Side-chain replacements in a minibinder against methylmalonyl-CoA epimerase

The target is a Chloroflexota methylmalonyl-CoA epimerase, or possibly one domain of it: MSGFQINHIAIVVSDLSNALGFWRDALGLPVGRLEQNDTEQVEIAFLPVGGAEIELISPTSGETGVGRYLAKTGGGLHHLCLEVPDIDAALKSLADAHVELINAAPNTRDDGTRYAFVHPRSTGGVLLELYELPVPKAEA

The starting minibinder has 91 residues: GAAAFEKIPPEEVGPSYESIYVAEVEDDDDDDDDKTFDVLLMTKSGIPIFVEAKANKDNVDEYVDAFAAENGLPEDAAKALKKLIKKLLNQ

The two are predicted to dock like this:
């Protein structure tokens, strides 16, 4: 009942096939899912590891925000996402501790996931994402 | 302390973005006319993009237009961002 888990670690790569040469072929991680979004001009490979996922994000255009991030930084570790059991409580606790929050109230995605971000100045340089997944059934 | 991020109205962020947040960053390099703003763009696929925007009161429109072109922001998002940055620059 600790409730905290890693949901995903996101890595921006310049070429998805080349990155899979290391992550899938050399290291041996399976690809659980592959997505391509033509509107956002990205490809994403999801590699399950121990209940979490490594997300390899590759822009298919240099003219998008991900493409520009790659150009400015060279890619690499992009953000970490932690699952929390109660995002409202987590955000209140962080705010009470004077942590710099990007959003003080969570947003909700279409699938019911609630999320928020913590500013990298408070985390030692990591863009930290918090997820509260929709709970399918609470055990009473 | 911490500067509060302000959110662009969700209906104005355009087809590629789910949310856009902006806050002014206090900068002690003594360049009084140039201010740094932290911007978080969250794409519809759930990809956060955390970037800096720089503007001063004399060039907000031009700077935001360039920023919007670089990041694929539609006209309504760019307008909202201009209004918000001008508000932050004027307190």
């Amino acid at each position: 009942m600790s409730g905290f888990q890693i949901n995903h670690i996101a890595i921006v790569v310049s070429d998805l096939s080349n990155a899979l040469g290391f992550w899938r072929d050399a290291l041996g991680l399976p690809v659980g899912r592959l997505e391509q979004n033509d509107t956002e001009q990205v490809e994403i490979a999801f590699l399950p590891v121990g209940g979490a996922e490594i997300e390899l994000i590759s822009p298919t255009s240099g003219e998008t925000g991900v493409g520009r991030y790659l150009a400015k930084t060279g890619g690499g570790l992009h953000h970490l996402c932690l699952e929390v059991p109660d995002i409202d409580a987590a955000l209140k606790s962080l705010a009470d501790a004077h942590v710099e929050l990007i959003n003080a109230a969570p947003n909700t995605r279409d699938d019911g996931t609630r999320y928020a971000f913590v500013h990298p100045r408070s985390t030692g340089g990591v863009l930290l994402e918090l997820y509260e997944l929709p709970v399918p059934k609470a055990e009473a | 302390g911490a500067a509060a991020f302000e959110k662009i109205p969700p209906e104005e962020v355009g087809p590629s973005y789910e949310s856009i947040y902006v806050a002014e960053v206090e900068d002690d390099d003594d360049d009084d006319d140039d201010k740094t703003f932290d911007v978080l763009l969250m794409t519809k696929s759930g990809i956060p993009i955390f970037v800096e925007a720089k503007a001063n009161k004399d060039n907000v429109d031009e700077y935001v237009d360039a920023f919007a072109a670089e990041n694929g922001l539609p006209e309504d998002a760019a307008k909202a961002l201009k209004k918000l940055i001008k508000k932050l620059l004027n307190q």

The site is a stretch of target sheet bordered by loops and short helices. Binder Leu40, Met42, Pro48 and Phe50 cover a largely hydrophobic surface that includes target Ile102, Tyr115, Phe117 and Leu127, while binder Ile47 sits among target Val42, Ile44, Ile57 and Val66. Around them lie the target's charged Glu40, Arg68, Arg109 and Arg121. All structures and changes in binding described here are computed predictions, unconfirmed by measurement.

The first round, N71Q, is predicted to be deleterious. Asn71, in the binder's helix, only grazes target Gly65, and the longer glutamine adds just a glancing contact with target Arg68. Such faint contacts do not explain the loss, and the starting design remains the running best.

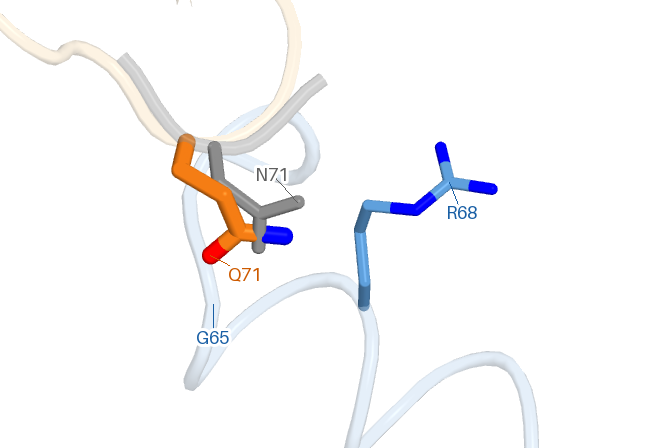
N71Q beside target Gly65 and Arg68, with the old side chain gray, the new one orange and target residues blue. Only one of the repeated predictions is pictured each time, with dashes for its possible hydrogen bonds; only those that persist from model to model count as bonds in the text.

G46R, in the binder's third strand, ranks worse. Gly46 just brushes target Arg109, whereas the new arginine lies against it. This brings two positive charges together, and their repulsion probably outweighs the added contact.

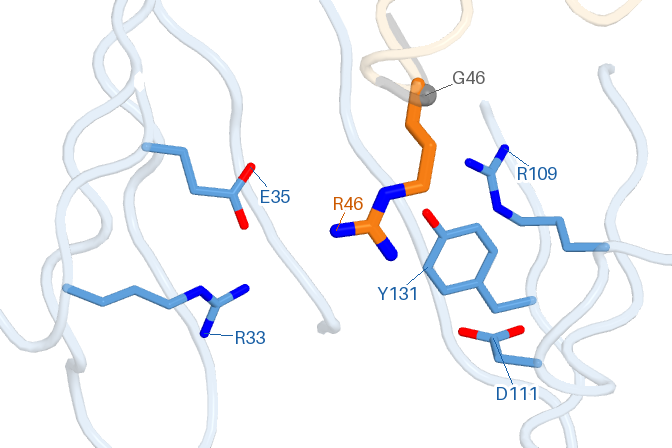
G46R with target Arg33, Glu35, Arg109, Asp111 and Tyr131.

The next replacement, E11K, is predicted to be neutral and is not kept. Neither glutamate nor lysine at this binder loop position makes a lasting contact with the target, which is presumably why reversing the charge matters so little.

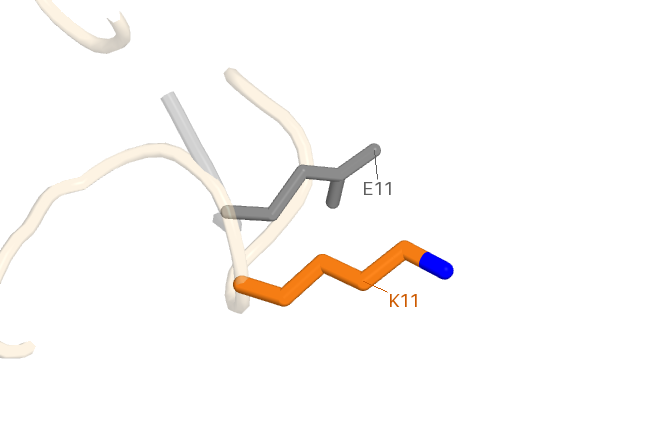
E11K, with no target residue near enough to be drawn.

F5W+N71Q also comes out neutral in the prediction. In the binder's N-terminal loop, Trp5 keeps the contacts of Phe5 with target Ile102 and His119 and adds a hydrogen bond to Glu100. Binder Gln71 now forms a main-chain hydrogen bond with target Gly65. Since N71Q alone ranks worse, the tryptophan may be compensating, but neither replacement is retained.

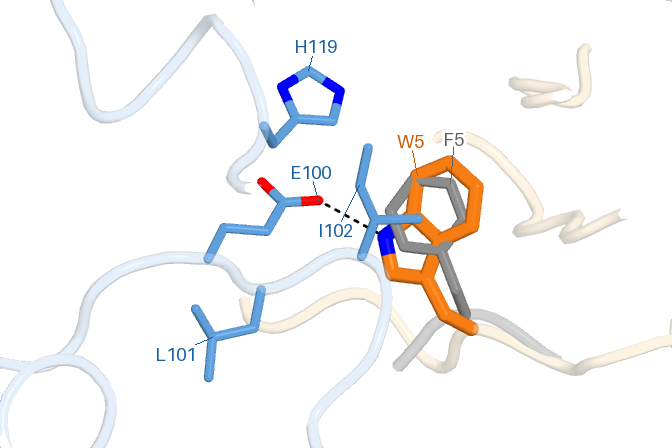
F5W with target Glu100, Leu101, Ile102 and His119.

F5H+S45N is predicted to be strongly deleterious. The binder can no longer be placed reliably, so we have only the old contacts to go on. Binder Ser45 hydrogen-bonds from its loop to target Asn37 and Glu40, an arrangement that a longer asparagine might upset, and histidine is a more polar partner than phenylalanine for target Ile102. Either change, or both, could be responsible.

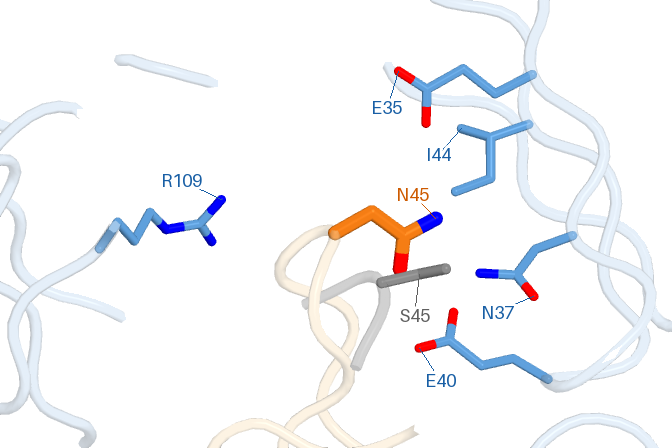
S45N among target Glu35, Asn37, Glu40, Ile44 and Arg109.

M42T, in the binder's second strand, is predicted to be harmless. Met42 rests on target Tyr115 and Phe117, while the short threonine scarcely reaches Phe117. Perhaps the methionine contributes little, or threonine's preference for strands offsets the lost packing. The running best keeps Met42.

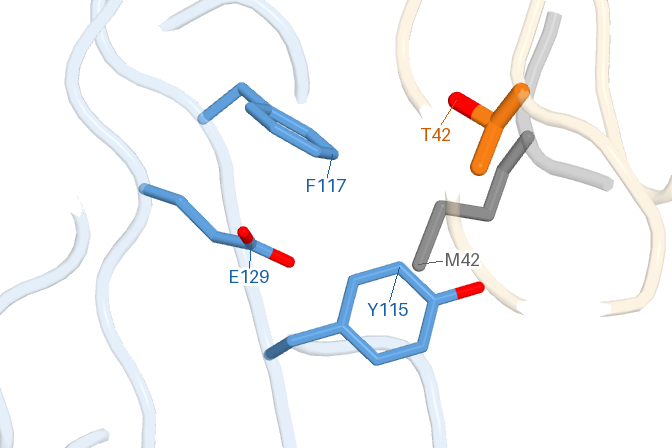
M42T facing target Tyr115, Phe117 and Glu129.

With F5L, the design ranks worse. Its position on the target becomes uncertain, so the leucine's contacts cannot be read. Leucine is still hydrophobic, which suggests that target Ile102 and His119 are better served by the broad, flat face of an aromatic ring.

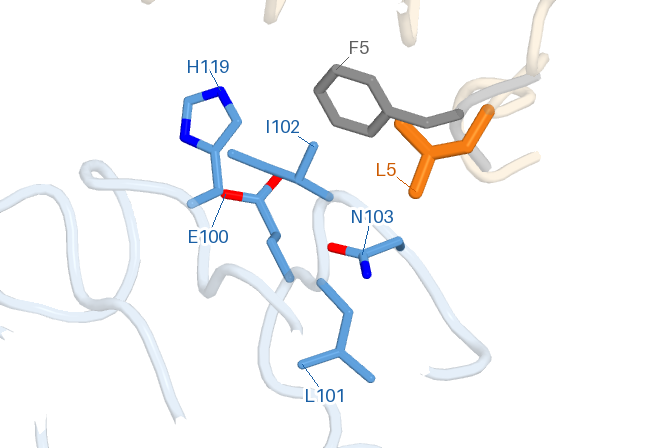
F5L near target Glu100, Ile102, Asn103 and His119.

Y17I is predicted to be beneficial and joins the running best. Tyr17, in a binder loop, only skims target Gly65, and isoleucine has no persistent target contact. Elsewhere, binder Glu18 loses its salt bridge to target Arg109, and binder Ile49 its contact with target Val66. The contacts do not explain the gain, which might arise within the binder's own loop.

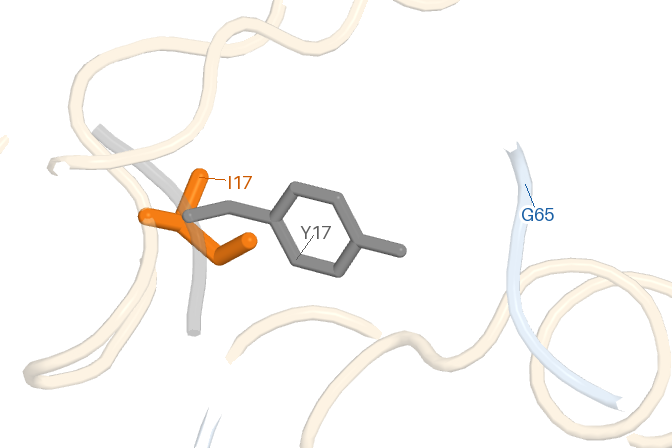
Y17I near target Gly65.

On this new background, N71F ranks worse. Binder Asn71 here shares a main-chain hydrogen bond with target Gly65, and phenylalanine exchanges it for packing against that glycine. Farther off, binder Glu18 and Ser19 lose their hold on target Tyr115, although binder Asp38 gains packing against target His119. The bulky ring may be shifting the binder on the site.

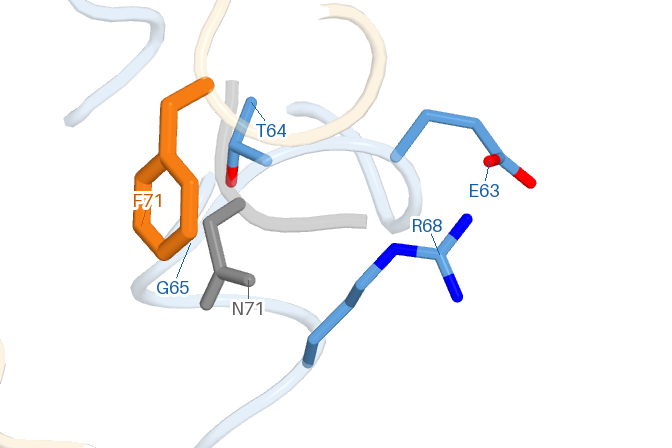
N71F beside target Glu63, Thr64, Gly65 and Arg68.

L40F, in the second strand, is predicted to be harmful. Binder Leu40 fits against target Ile102, Phe117 and Leu127, and phenylalanine, despite its size, loses Leu127. Shape seems to matter here, with the branched leucine following the surface more closely than a rigid ring can.

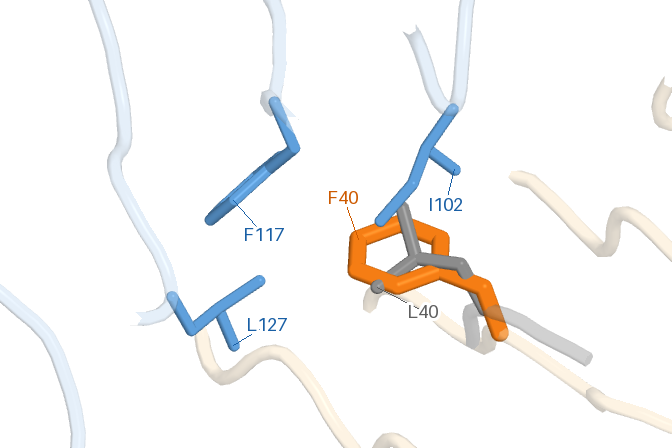
L40F against target Ile102, Phe117 and Leu127.

The K7Q round ranks better, and the replacement is carried forward alongside Y17I. Lys7, in the N-terminal loop, hydrogen-bonds to target Asn107, which glutamine hardly reaches. The gains appear elsewhere: binder Lys44 forms a salt bridge with target Asp110, and binder Glu70 makes one with target Arg68, plus a main-chain hydrogen bond with Gly65. Giving up the local bond may let the binder settle more favorably.

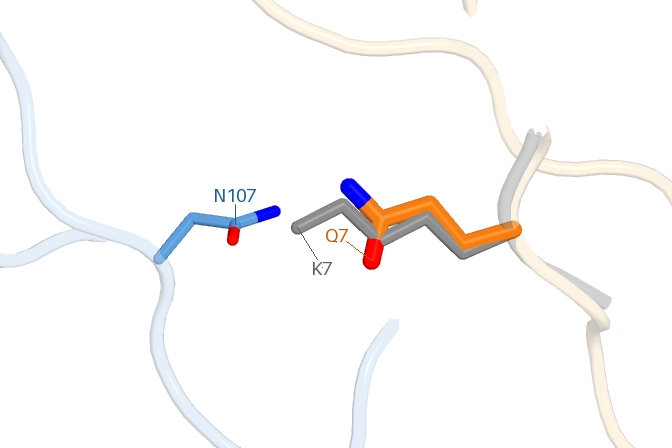
K7Q next to target Asn107.

G46H is predicted to be deleterious. Histidine leans on target Arg109 and hydrogen-bonds to it, where glycine made only slight contact. However, binder Lys44 loses its links to target Arg109 and Asp110, and binder Leu40 loses target Leu127. As both arginine and the mostly uncharged histidine rank worse, limited room or a backbone that needs glycine is a likelier explanation than charge alone.

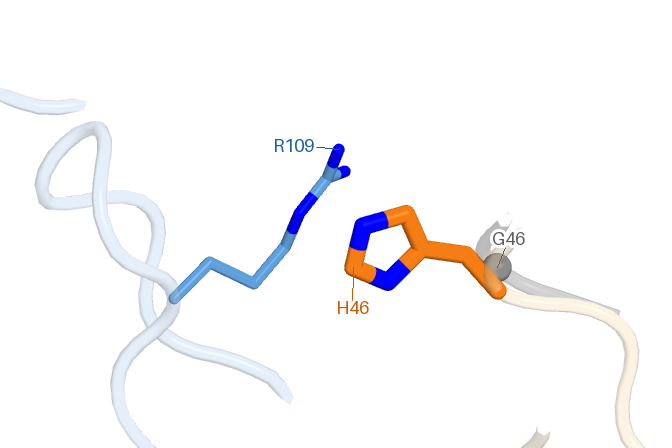
G46H next to target Arg109.

Tried by itself, F5W is predicted to be neutral, so Phe5 stays. Tryptophan again preserves the packing against target Ile102 and His119 and hydrogen-bonds to Glu100. Binder Met42 and Ala69 pick up contacts with target Arg109 and Arg68, respectively, but binder Glu70 lets go of target Gly65 and Arg68. The gains and losses appear to cancel.

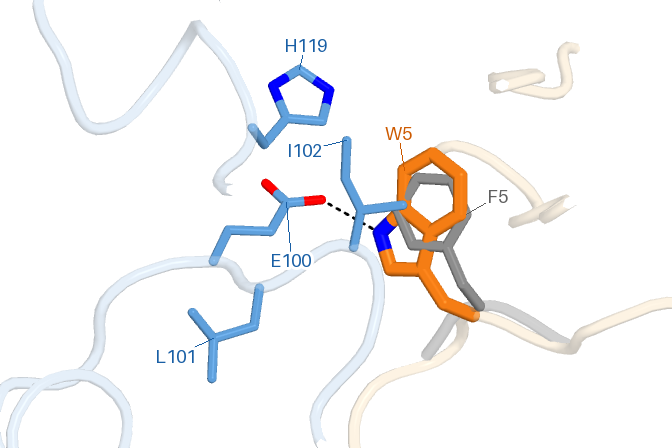
F5W alongside target Glu100, Leu101, Ile102 and His119.

A2K+M42R ranks far worse. Binder Ala2 lightly contacts target Glu100 and Arg121, while lysine in this loop finds no stable partner. Binder Arg42 still lies on target Tyr115 and Phe117 and adds a salt bridge to Glu129 and a hydrogen bond to Tyr131, but it also sits near the positive Arg109. The salt bridge from binder Lys44 to target Asp110 disappears, though binder Glu18 regains its own with Arg109. Repulsion and the cost of burying a charge may outweigh the new bonds, but A2K could share the blame.

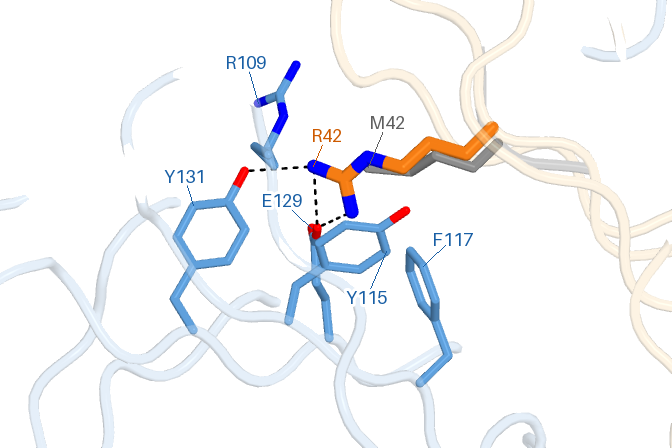
M42R among target Arg109, Tyr115, Phe117, Glu129 and Tyr131.

E18L+L40I is predicted to be very harmful, and gives no dependable model of the complex. Glu18, in the binder's first strand, lies against target Arg109 and Tyr115, close to the like-charged Asp110. Leucine would remove that repulsion, but also any attraction to Arg109. Isoleucine at binder position 40 branches nearer the backbone and may fit target Ile102, Phe117 and Leu127 less well. The two effects cannot be separated.

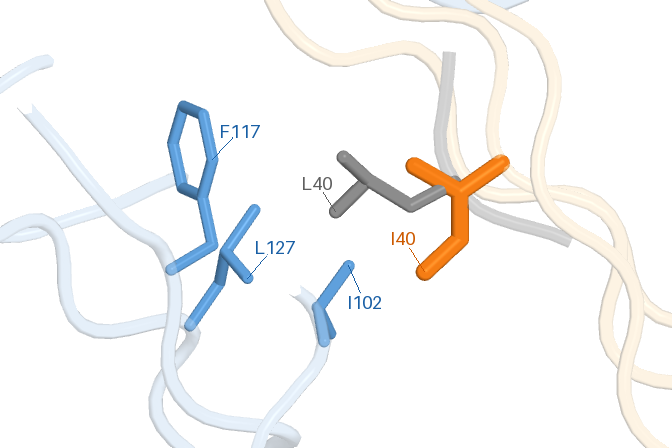
L40I with target Ile102, Phe117 and Leu127.

D38E+M42F is predicted to be helpful, and both second-strand replacements enter the running best. Like the aspartate before it, binder Glu38 hydrogen-bonds to and rests against target His119 and forms a salt bridge with Arg121. Binder Phe42 retains target Tyr115 and Phe117 and extends to Arg109 and Glu129, while binder Glu70 loses its main-chain bond to target Gly65. An uncharged ring suits aromatic neighbors and an arginine, making Phe42 a plausible source of the gain, but neither replacement is tested alone.

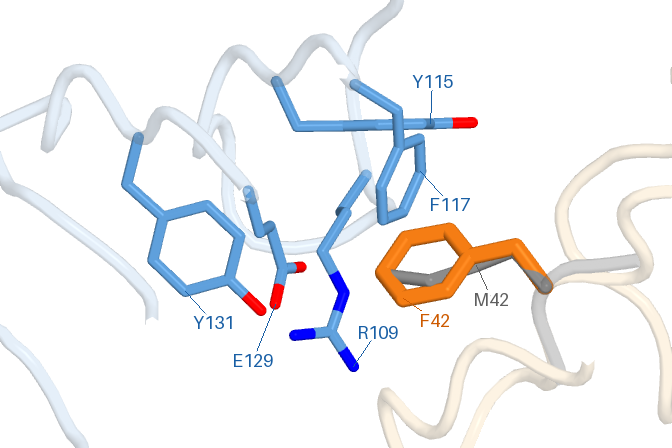
M42F among target Arg109, Tyr115, Phe117, Glu129 and Tyr131.

F5Q+F42L ranks worse. Binder Gln5 trades the ring's packing against target Ile102 and His119 for a hydrogen bond to the Ile102 backbone. Binder Leu42 holds target Tyr115 and Phe117 but falls short of Arg109 and Glu129, and binder Lys44 loses its salt bridge to target Asp110. Removing either ring could account for the result.

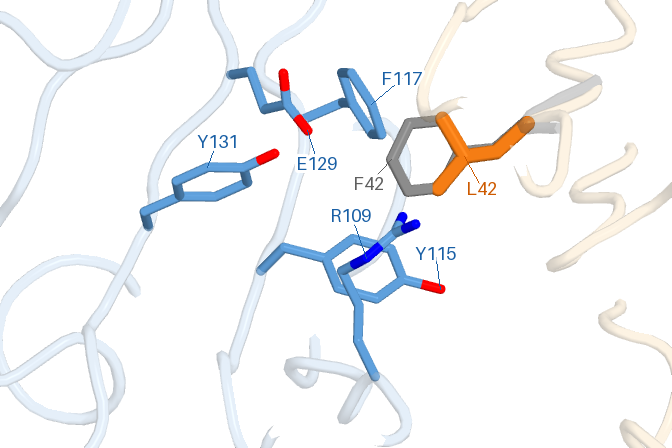
F42L with target Arg109, Tyr115, Phe117, Glu129 and Tyr131.

The best design overall carries K7Q+Y17I+D38E+M42F, ranks far better than the start and has a confidently predicted interface. Its sequence is: GAAAFEQIPPEEVGPSIESIYVAEVEDDDDDDDDKTFEVLLFTKSGIPIFVEAKANKDNVDEYVDAFAAENGLPEDAAKALKKLIKKLLNQ

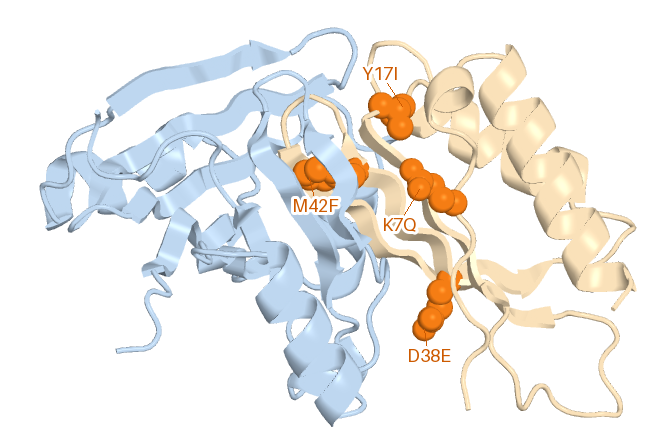
The whole final complex, with the target pale blue, the binder pale orange and the side chains that differ from the start as orange spheres.

Against this target, the predictions favor a closely fitted hydrophobic center. That means leucine at binder position 40 over target Ile102 and Phe117, and phenylalanine or tryptophan at position 5 against target Ile102 and His119. They also favor phenylalanine at 42, over target Tyr115 and Phe117, in combination with glutamate at 38, paired with target Arg121, although threonine is tolerated in place of Met42. Binder Tyr21, Ile47, Pro48 and Phe50 complete the packing, and the segment from Thr43 to Ser45 hydrogen-bonds to target Glu40, but none of these residues is varied alone, so their importance is inferred from the models. At the margins, binder Gln7 and Ile17 are preferred despite making little contact.

The predictions argue against replacing binder Gly46 with a large residue, enlarging Asn71, putting a ring at position 40 or taking the ring from position 5. More tentatively, because the evidence comes from paired replacements, they discourage a positive charge at 42, near target Arg109, and changes to binder Ser45 or Glu18. An added contact is no guarantee of better predicted binding, so each replacement is best judged by what happens across the whole interface.